# Edits to an antibody Fv against an XRE family regulator

An arginine on one of the target's helices lay where the heavy and light chains of the starting antibody Fv met, in contact with both. The target was an XRE family transcriptional regulator from Bacillales, possibly a single domain of it. All complex structures were predictions, and binding effects were judged from them by computation, without measurement.

Target sequence: MPINGYPKFKSYLVEFGIRQEEVAEILGMSREKLNTILNGRRNADFSMSEIIVLADRFKWSPEDVDRIFFTQNVANMQR

Starting Fv: VH: EVQLVESGGGLVQPGGSLRLSCAASGFDINDDGISWVRQAPGKGLEWVASINLDVSRIDYADSVKGRFTISADTSKNTAYLQMNSLRAEDTAVYYCARLRIFSYLLDLWGQGTLVTVSS VL: DIQMTQSPSSLSASVGDRVTITCRASQDIRFYLAWYQQKPGKAPKLLIYSASILQSGVPSRFSGSGSGTDFTLTISSLQPEDFATYYCQQGYSSLTTFGQGTKVEIK

In silico complex, binder last:
């Protein structure tokens, strides 16, 4: 799990036209808190329950969850 | 206006060096990646190199590994491709493109800069 | 490396024709497939991403389908401005690769 935020999730949102405001509403948090998590500021991250909520809402497969939150590069899964 | 502008192309002898620049405006290169893609005269597209600063990742095609170096200067919002030990087969139009890393999508392209490697 | 093979390499067609271009990946790439259009002397332009999603501003006569290893770009009614070369690109791996291109020419 990257300490410096969730760059693949940020890219997913842009690629699929999903606004951060929408994600914040789904999770019941402010946009400011979500932005802090997405950029990895102050060691903020998602809880497992929040990841489960997002995966259910967006109908992600286990591979999607892994690509978005846990793998920075499909070809290189080091460290 | 969101755009990418390449510069630095030109005529160079085999074994020579050039540095290409890719200046971004309208978005922050810290938030996205940059790829270089080249196209030899009359040929198809060939990916060359990518940089993504957000994940500290650089990738090279085998054909240029060890000879080309991709880098970025975030204070200038600009990416670079340093090309050393140039060969005739490196002759191409070099495009830079914005890289979205979820699907490695190239959703914004510059107009290209021509590199000619000839005696 | 993931090889991308396009078919045909070139085709001739008339305005109004339905045109189909195929792209085959050497391994399962799920839906991580994009299509680009390039006119002579111009930069490539993104048409379709995630196999089937139209980029903003792209005419609805363009469509994409497929998943896994076999993908198709379709132009339902070819227009004069559609004579170009088309490329597929896999984004499954950070070591991204393009198909060799399909040139669509006026008959």
């Amino acid at each position: 799990m990257p300490i410096n935020g969730y760059p693949k999730f940020k890219s997913y949102l842009v690629e699929f036209g999903i606004r951060q405001e929408e994600v914040a509403e789904i999770l019941g948090m402010s946009r400011e808190k979500l932005n802090t998590i997405l950029n990895g500021r102050r060691n903020a991250d998602f809880s497992m329950s929040e990841i489960i909520v997002l995966a259910d809402r967006f109908k992600w497969s286990p591979e999607d969850v892994d690509r978005i939150f846990f793998t920075q590069n499909v070809a290189n899964m080091q460290r | 206006e969101v755009q990418l502008v390449e510069s630095g192309g030109g005529l160079v002898q085999p074994g020579g060096s050039l540095r290409l620049s890719c200046a971004a405006s309208g978005f922050d290169i810290n938030d996205d990646g940059i790829s270089w893609v080249r196209q030899a005269p009359g040929k198809g597209l060939e990916w060359v190199a990518s940089i993504n600063l957000d994940v500290s990742r650089i990738d090279y095609a085998d054909s240029v590994k060890g000879r080309f170096t991709i880098s970025a200067d975030t204070s200038k919002n600009t990416a670079y491709l340093q090309m050393n030990s140039l060969r005739a087969e490196d002759t191409a139009v070099y495009y830079c493109a914005r890289l979205r890393i979820f699907s490695y999508l190239l959703d914004l392209w510059g107009q290209g800069t021509l590199v000619t490697v000839s005696s | 490396d993931i090889q991308m093979t396009q078919s045909p390499s070139s085709l001739s067609a008339s305005v109004g024709d339905r045109v189909t271009i195929t792209c085959r990946a050497s391994q399962d790439i799920r839906f991580y497939l994009a299509w680009y259009q390039q006119k002579p002397g111009k930069a490539p332009k993104l048409l379709i991403y995630s196999a089937s999603i139209l980029q903003s501003g792209v005419p609805s006569r363009f469509s994409g389908s497929g998943s896994g290893t076999d993908f198709t770009l379709t132009i339902s009614s070819l227009q004069p401005e559609d004579f170009a070369t088309y490329y597929c690109q896999q984004g499954y791996s950070s070591l991204t690769t393009f198909g060799q291109g399909t040139k669509v020419e006026i008959k």

Residues are numbered sequentially along each chain, not by an antibody scheme. The arginine, target R67, touched heavy F102 and light Y32, G91 and Y92. Heavy CDR-H3 lay against the target helix running through K8, S11 and E15, with CDR-H2 near target P7 and K10. Each mutant was made from the best design so far, called the baseline.

## 1. Light Y32G and light Y49S

Light Y32, in CDR-L1, rested against target R67, and light Y49, in the framework, hydrogen-bonded to the backbone of target E15. Replacing them with glycine and serine yielded a binder predicted to grip the target less firmly than the baseline. Neither small residue kept a steady contact, and the pose shifted, with heavy D54 trading its salt bridge from target K10 to K8. Removing two rings probably cost the light chain some of its support.

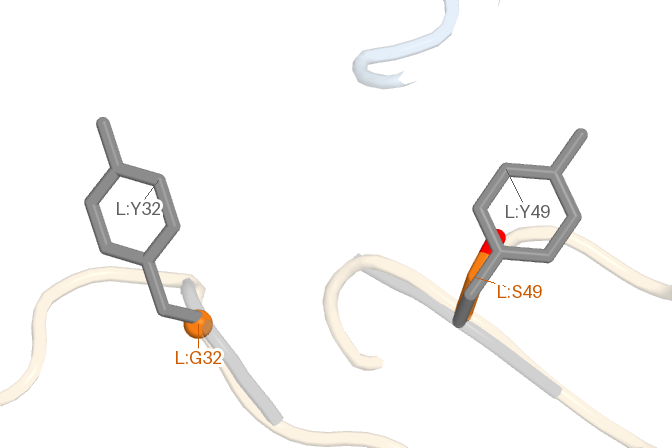
Light Y32G and Y49S, with the old binder laid onto the new pose, old side chains gray and new ones orange; target residues, blue in the close-ups, are too distant to be drawn here. Throughout, dashed lines are the polar contacts of just the one model drawn; the discussion ignores those that don't recur across predictions.

## 2. Heavy L105N and light S93G

Heavy L105, in CDR-H3, only grazed target E15, and light S93, in CDR-L3, had no steady contact. These edits probably left the binder holding the target far less tightly, by prediction. The mutant could not be placed reliably. Such slight contacts do not explain the loss, although a polar residue and a flexible glycine may have unsettled the loops.

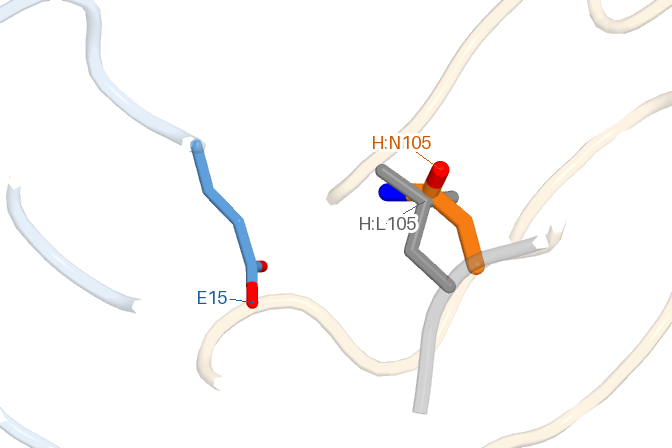
Heavy L105N near target E15, with the mutant laid onto the baseline pose.

## 3. Light Y32R and light Y92F

Light Y32 lay against target R67, to which light Y92, in CDR-L3, made a backbone hydrogen bond. Under these edits, the modelled interface became neither clearly stronger nor weaker, and the baseline was kept. The pose shifted: light R32 met target F16, light F92 had no steady contact, and heavy V55 and I101 gained contacts with target R67. The new contacts may have offset those lost.

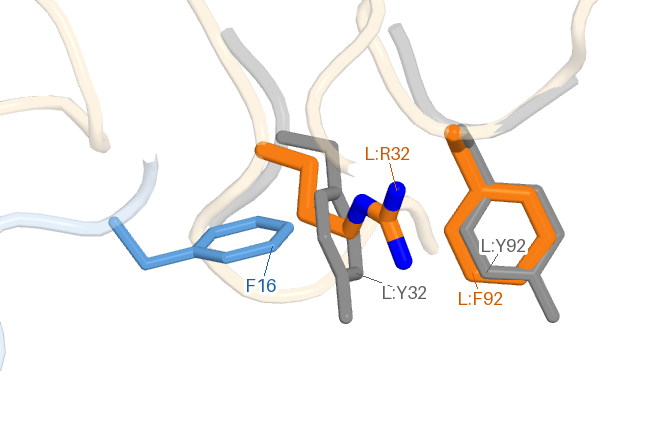
Light Y32R and Y92F with target F16, the old binder laid onto the new pose.

## 4. Heavy D59E and light F31Y

Neither heavy D59, in CDR-H2, nor light F31, in CDR-L1, touched the target steadily. The edits yielded a binder expected to grip far less firmly than the baseline. No dependable pose emerged. The contacts do not account for so large an effect from one added methylene and one hydroxyl.

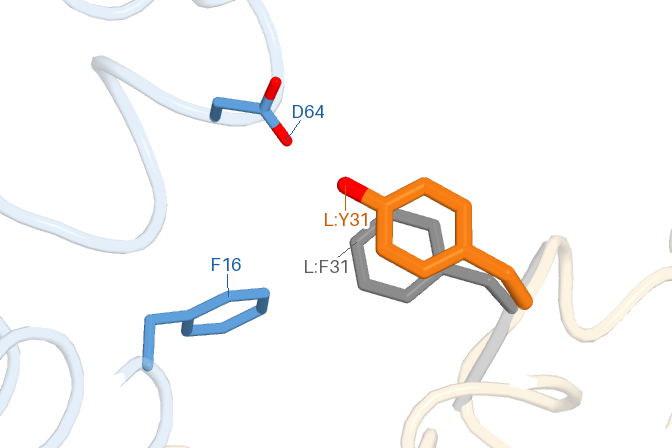
Light F31Y near target F16 and D64, with the mutant laid onto the baseline pose.

## 5. Heavy V55Y and heavy R57L

In CDR-H2, heavy V55 touched target P7 and heavy R57 touched target N76. The edits probably left the binder holding the target more tightly in the model, and both were carried into a new baseline. Heavy Y55 reached target I3, P7, K8 and Q72, whereas heavy L57 made no steady contact. A broad ring can cover a proline and the aliphatic stem of a lysine, which plausibly helped, though the two edits were not separated.

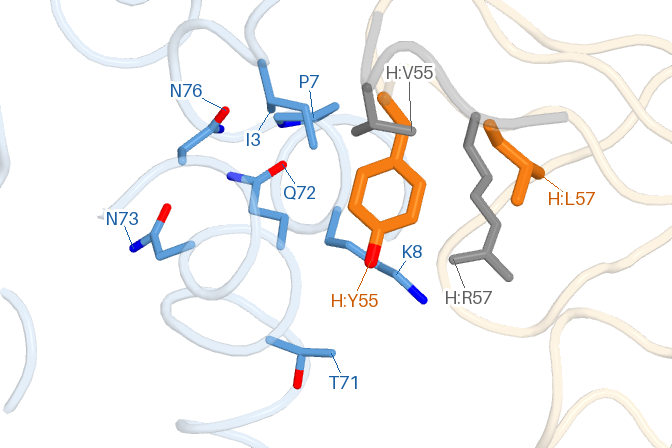
Heavy V55Y and R57L among target I3, P7, K8, T71, Q72, N73 and N76.

## 6. Heavy S103P and light Y49R

Heavy S103, in CDR-H3, hydrogen-bonded to target E15 through both backbone and side chain, and light Y49 bonded to that glutamate's backbone. Under these edits, the predicted interface became far weaker. The binder's position was left uncertain. Proline has neither a backbone NH nor a hydroxyl to offer a carboxylate, which suggests one cause, but the arginine may also have contributed.

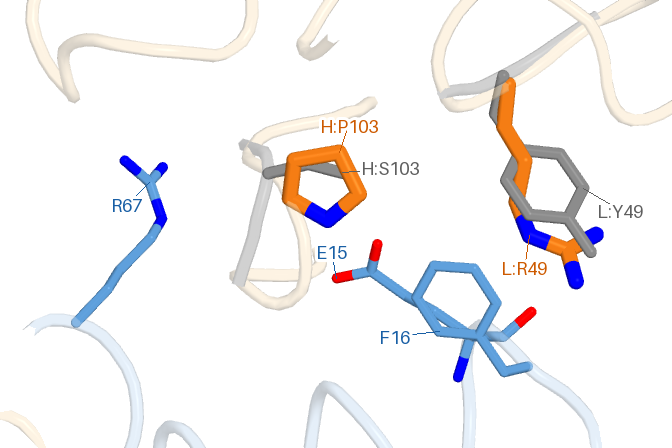
Heavy S103P and light Y49R near target E15, F16 and R67, with the mutant laid onto the baseline pose.

## 7. Heavy Y55L and heavy S103Y

Heavy Y55 covered target I3, P7, K8 and Q72, while heavy S103 held target E15. The edits yielded a binder computed to grip far less firmly than the baseline. No pose was trustworthy. Valine at heavy 55 had supported a pose earlier, so suspicion fell more on the bulky tyrosine replacing a closely bonded serine.

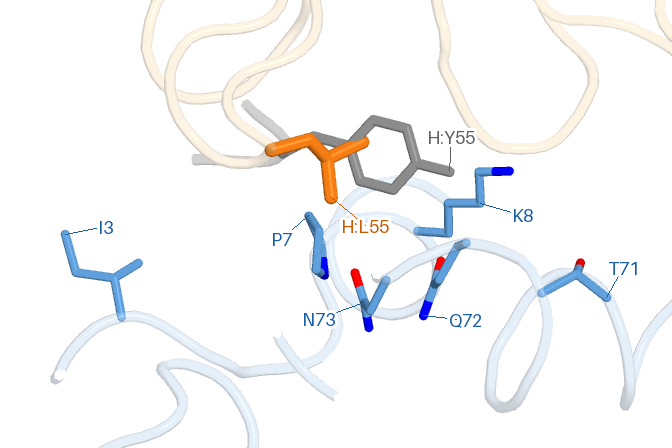
Heavy Y55L beside target I3, P7, K8, T71, Q72 and N73.

## 8. Heavy D54E and heavy Y104W

Heavy D54, in CDR-H2, touched target P7 and formed a salt bridge with target K10; heavy Y104, in CDR-H3, hydrogen-bonded to target K8. The edits probably left predicted binding about as tight as before, and neither was adopted. Heavy E54 kept both contacts, consistent with its unchanged charge. Heavy W104 lost the hydrogen bond and merely brushed target K8 and R67, suggesting that this bond was not essential.

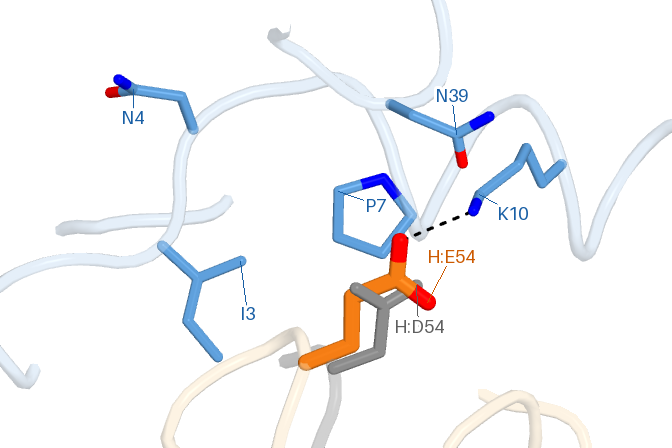
Heavy D54E beside target I3, N4, P7, K10 and N39.

## 9. Heavy R100K and light Y92N

Heavy R100, in CDR-H3, lay across target V14 and E15. Light Y92 now hydrogen-bonded to target E63 as well as R67. Under these edits, the computed interface became far weaker. Heavy K100 touched only target E15, light N92 lost steady contact, and a shift in pose pulled heavy D54 and Y55 off target P7 and broke the salt bridge to target K10. Retaining the positive charge was not enough; the broad guanidinium, the aromatic ring or both may have helped seat the binder.

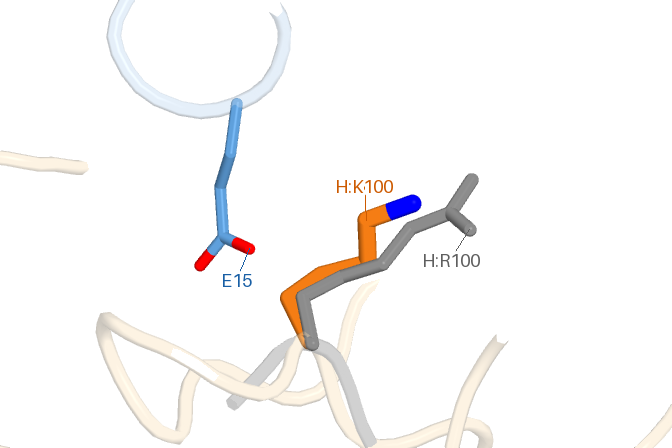
Heavy R100K with target E15, the old binder laid onto the new pose.

## 10. Heavy F102V and light Y92N

Heavy F102, in CDR-H3, nestled among target S11, Y12, E15, F16, R67 and I68, its backbone bonding to S11, E15 and R67. Light Y92 bonded to target E63 and R67. The edits yielded a binder predicted to grip far less firmly than the baseline. The complex had no reliable arrangement. Valine would probably underfill this largely hydrophobic pocket, but light Y92N had already accompanied a large loss, so the blame could not be assigned.

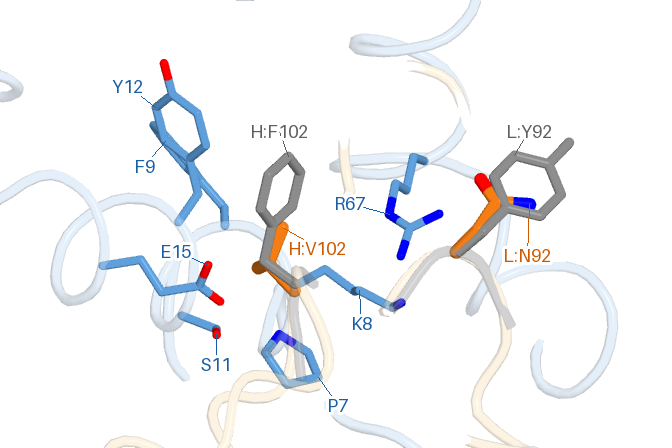
Heavy F102V and light Y92N near target P7, K8, F9, S11, Y12, E15 and R67, with the mutant laid onto the baseline pose.

## 11. Heavy D54E and heavy S56Q

Heavy D54 contacted target P7 and K10, and heavy S56, also in CDR-H2, only just reached target I3. The edits probably left the binder holding the target more tightly, as modelled, and the mutant became the baseline. Heavy E54 preserved the proline contact and salt bridge, while the longer heavy Q56 settled against target I3. Since D54E had brought no gain alongside heavy Y104W, the glutamine's reach was the likelier cause, though it was not tested alone.

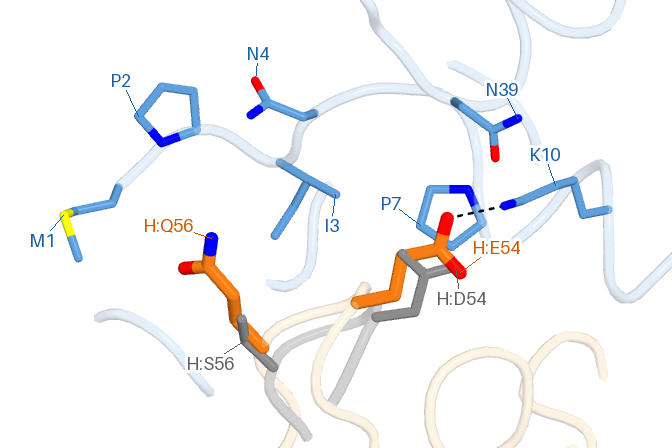
Heavy D54E and S56Q beside target M1, P2, I3, N4, P7, K10 and N39.

## 12. Heavy S103H and light R30K

Heavy S103 bonded to target E15. Light R30, in CDR-L1, hydrogen-bonded to target S61, touched E63 and formed a salt bridge with D64. Under these edits, the expected interface became far weaker. No convincing placement was found. Histidine may have crowded the glutamate, and lysine cannot spread hydrogen bonds across an acidic patch as arginine can.

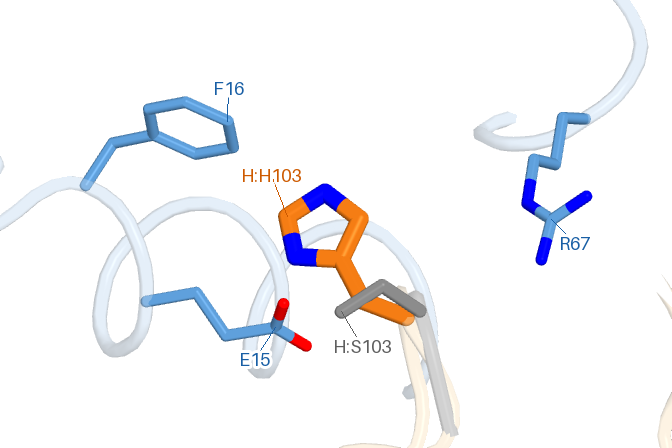
Heavy S103H near target E15, F16 and R67, with the mutant laid onto the baseline pose.

## 13. Light Y49L and light L95N

Light Y49 hydrogen-bonded to the backbone of target E15, and light L95, in CDR-L3, had no steady contact. The edits yielded a binder predicted to grip more firmly than the baseline, and both were carried forward. Light L49 lay against target E15 without the hydrogen bond, and light N95 stayed out of steady contact. Leucine may fit here better than tiny serine or charged arginine, though an indirect effect of the asparagine remained possible.

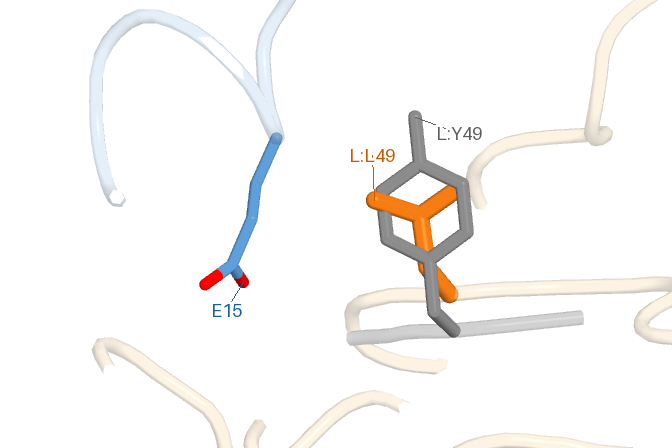
Light Y49L beside target E15.

## 14. Heavy D59K and light S94R

Heavy D59 now skimmed target R79, while light S94, in CDR-L3, had no steady contact. The edits probably left the binder holding the target far less tightly in the prediction. Its pose was unresolved. Two new positive side chains near target K8 and R79 could have been repelled, but charge cannot explain the earlier loss with heavy D59E.

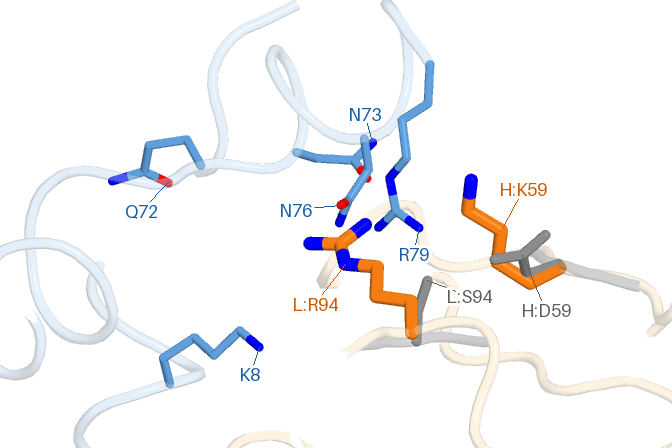
Light S94R and heavy D59K near target K8, Q72, N73, N76 and R79, with the mutant laid onto the baseline pose.

## 15. Heavy S103W and light Y32E

Heavy S103 bonded to target E15, and light Y32 rested on target R67. Under these edits, the modelled interface became far weaker. No pose could be assigned with confidence. Tryptophan probably exceeded the space left by serine, while the glutamate placed a negative charge near target D64.

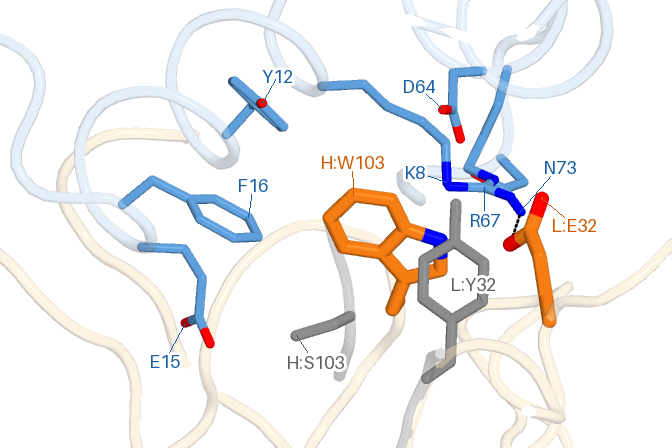
Heavy S103W and light Y32E near target K8, Y12, E15, F16, D64, R67 and N73.

## 16. Heavy S103T and light G91K

Heavy S103 held target E15, and light G91, in CDR-L3, made a backbone hydrogen bond to target R67. The edits yielded a binder computed to grip far less firmly than the baseline. The pose was again indeterminate. Threonine retains a hydroxyl, but its methyl may not have fitted; alternatively, lysine brought bulk and like charge up against target R67.

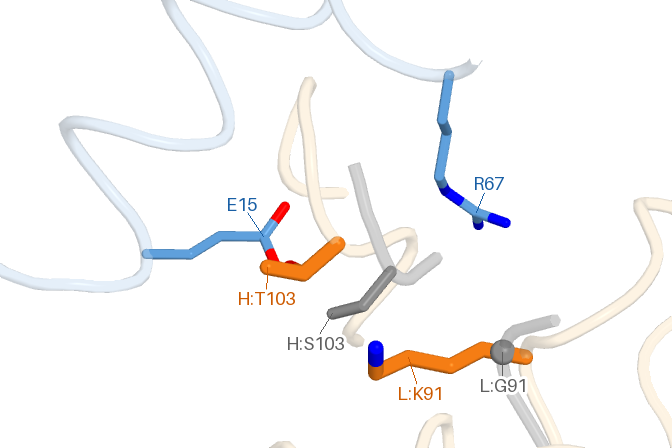
Heavy S103T and light G91K near target E15 and R67, with the mutant laid onto the baseline pose.

## What the predictions favored

The best design was mutant 13, carrying heavy D54E, V55Y, S56Q and R57L with light Y49L and L95N. It had a confidently modelled interface and was predicted to bind far better than the starting Fv.

Final Fv: VH: EVQLVESGGGLVQPGGSLRLSCAASGFDINDDGISWVRQAPGKGLEWVASINLEYQLIDYADSVKGRFTISADTSKNTAYLQMNSLRAEDTAVYYCARLRIFSYLLDLWGQGTLVTVSS VL: DIQMTQSPSSLSASVGDRVTITCRASQDIRFYLAWYQQKPGKAPKLLILSASILQSGVPSRFSGSGSGTDFTLTISSLQPEDFATYYCQQGYSSNTTFGQGTKVEIK

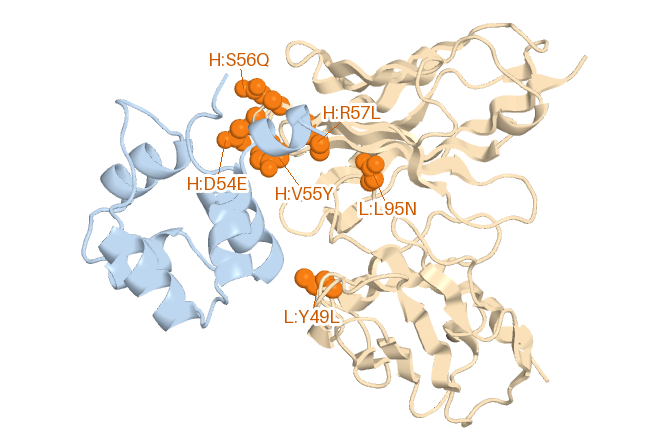
The final complex, with the target pale blue, the binder pale orange and side chains that differ from the start shown as orange spheres.

The predictions favored an unchanged CDR-H3 core: an aromatic ring at heavy 102 in the pocket lined by target Y12, F16 and I68, a small hydroxyl-bearing serine at heavy 103 for target E15, and arginine at heavy 100 across target V14 and E15. On the light chain, they favored glycine at 91 and tyrosines at 32 and 92 around target R67, with arginine at 30 facing target E63 and D64.

Predicted gains came around that core. CDR-H2 suited an acid at heavy 54 for target K10, a large aromatic at heavy 55 over target I3, P7 and K8, and glutamine at heavy 56, which in the final model made a backbone hydrogen bond to target N73. Leucine suited light 49, against target E15.

The predictions argued against replacing heavy S103, shrinking heavy F102 or light Y92, and adding positive charge at light 91 or 94. Even residues with little contact, such as heavy D59, were not safe to vary. Because every edit was made in a pair, these preferences for single positions remain inferences.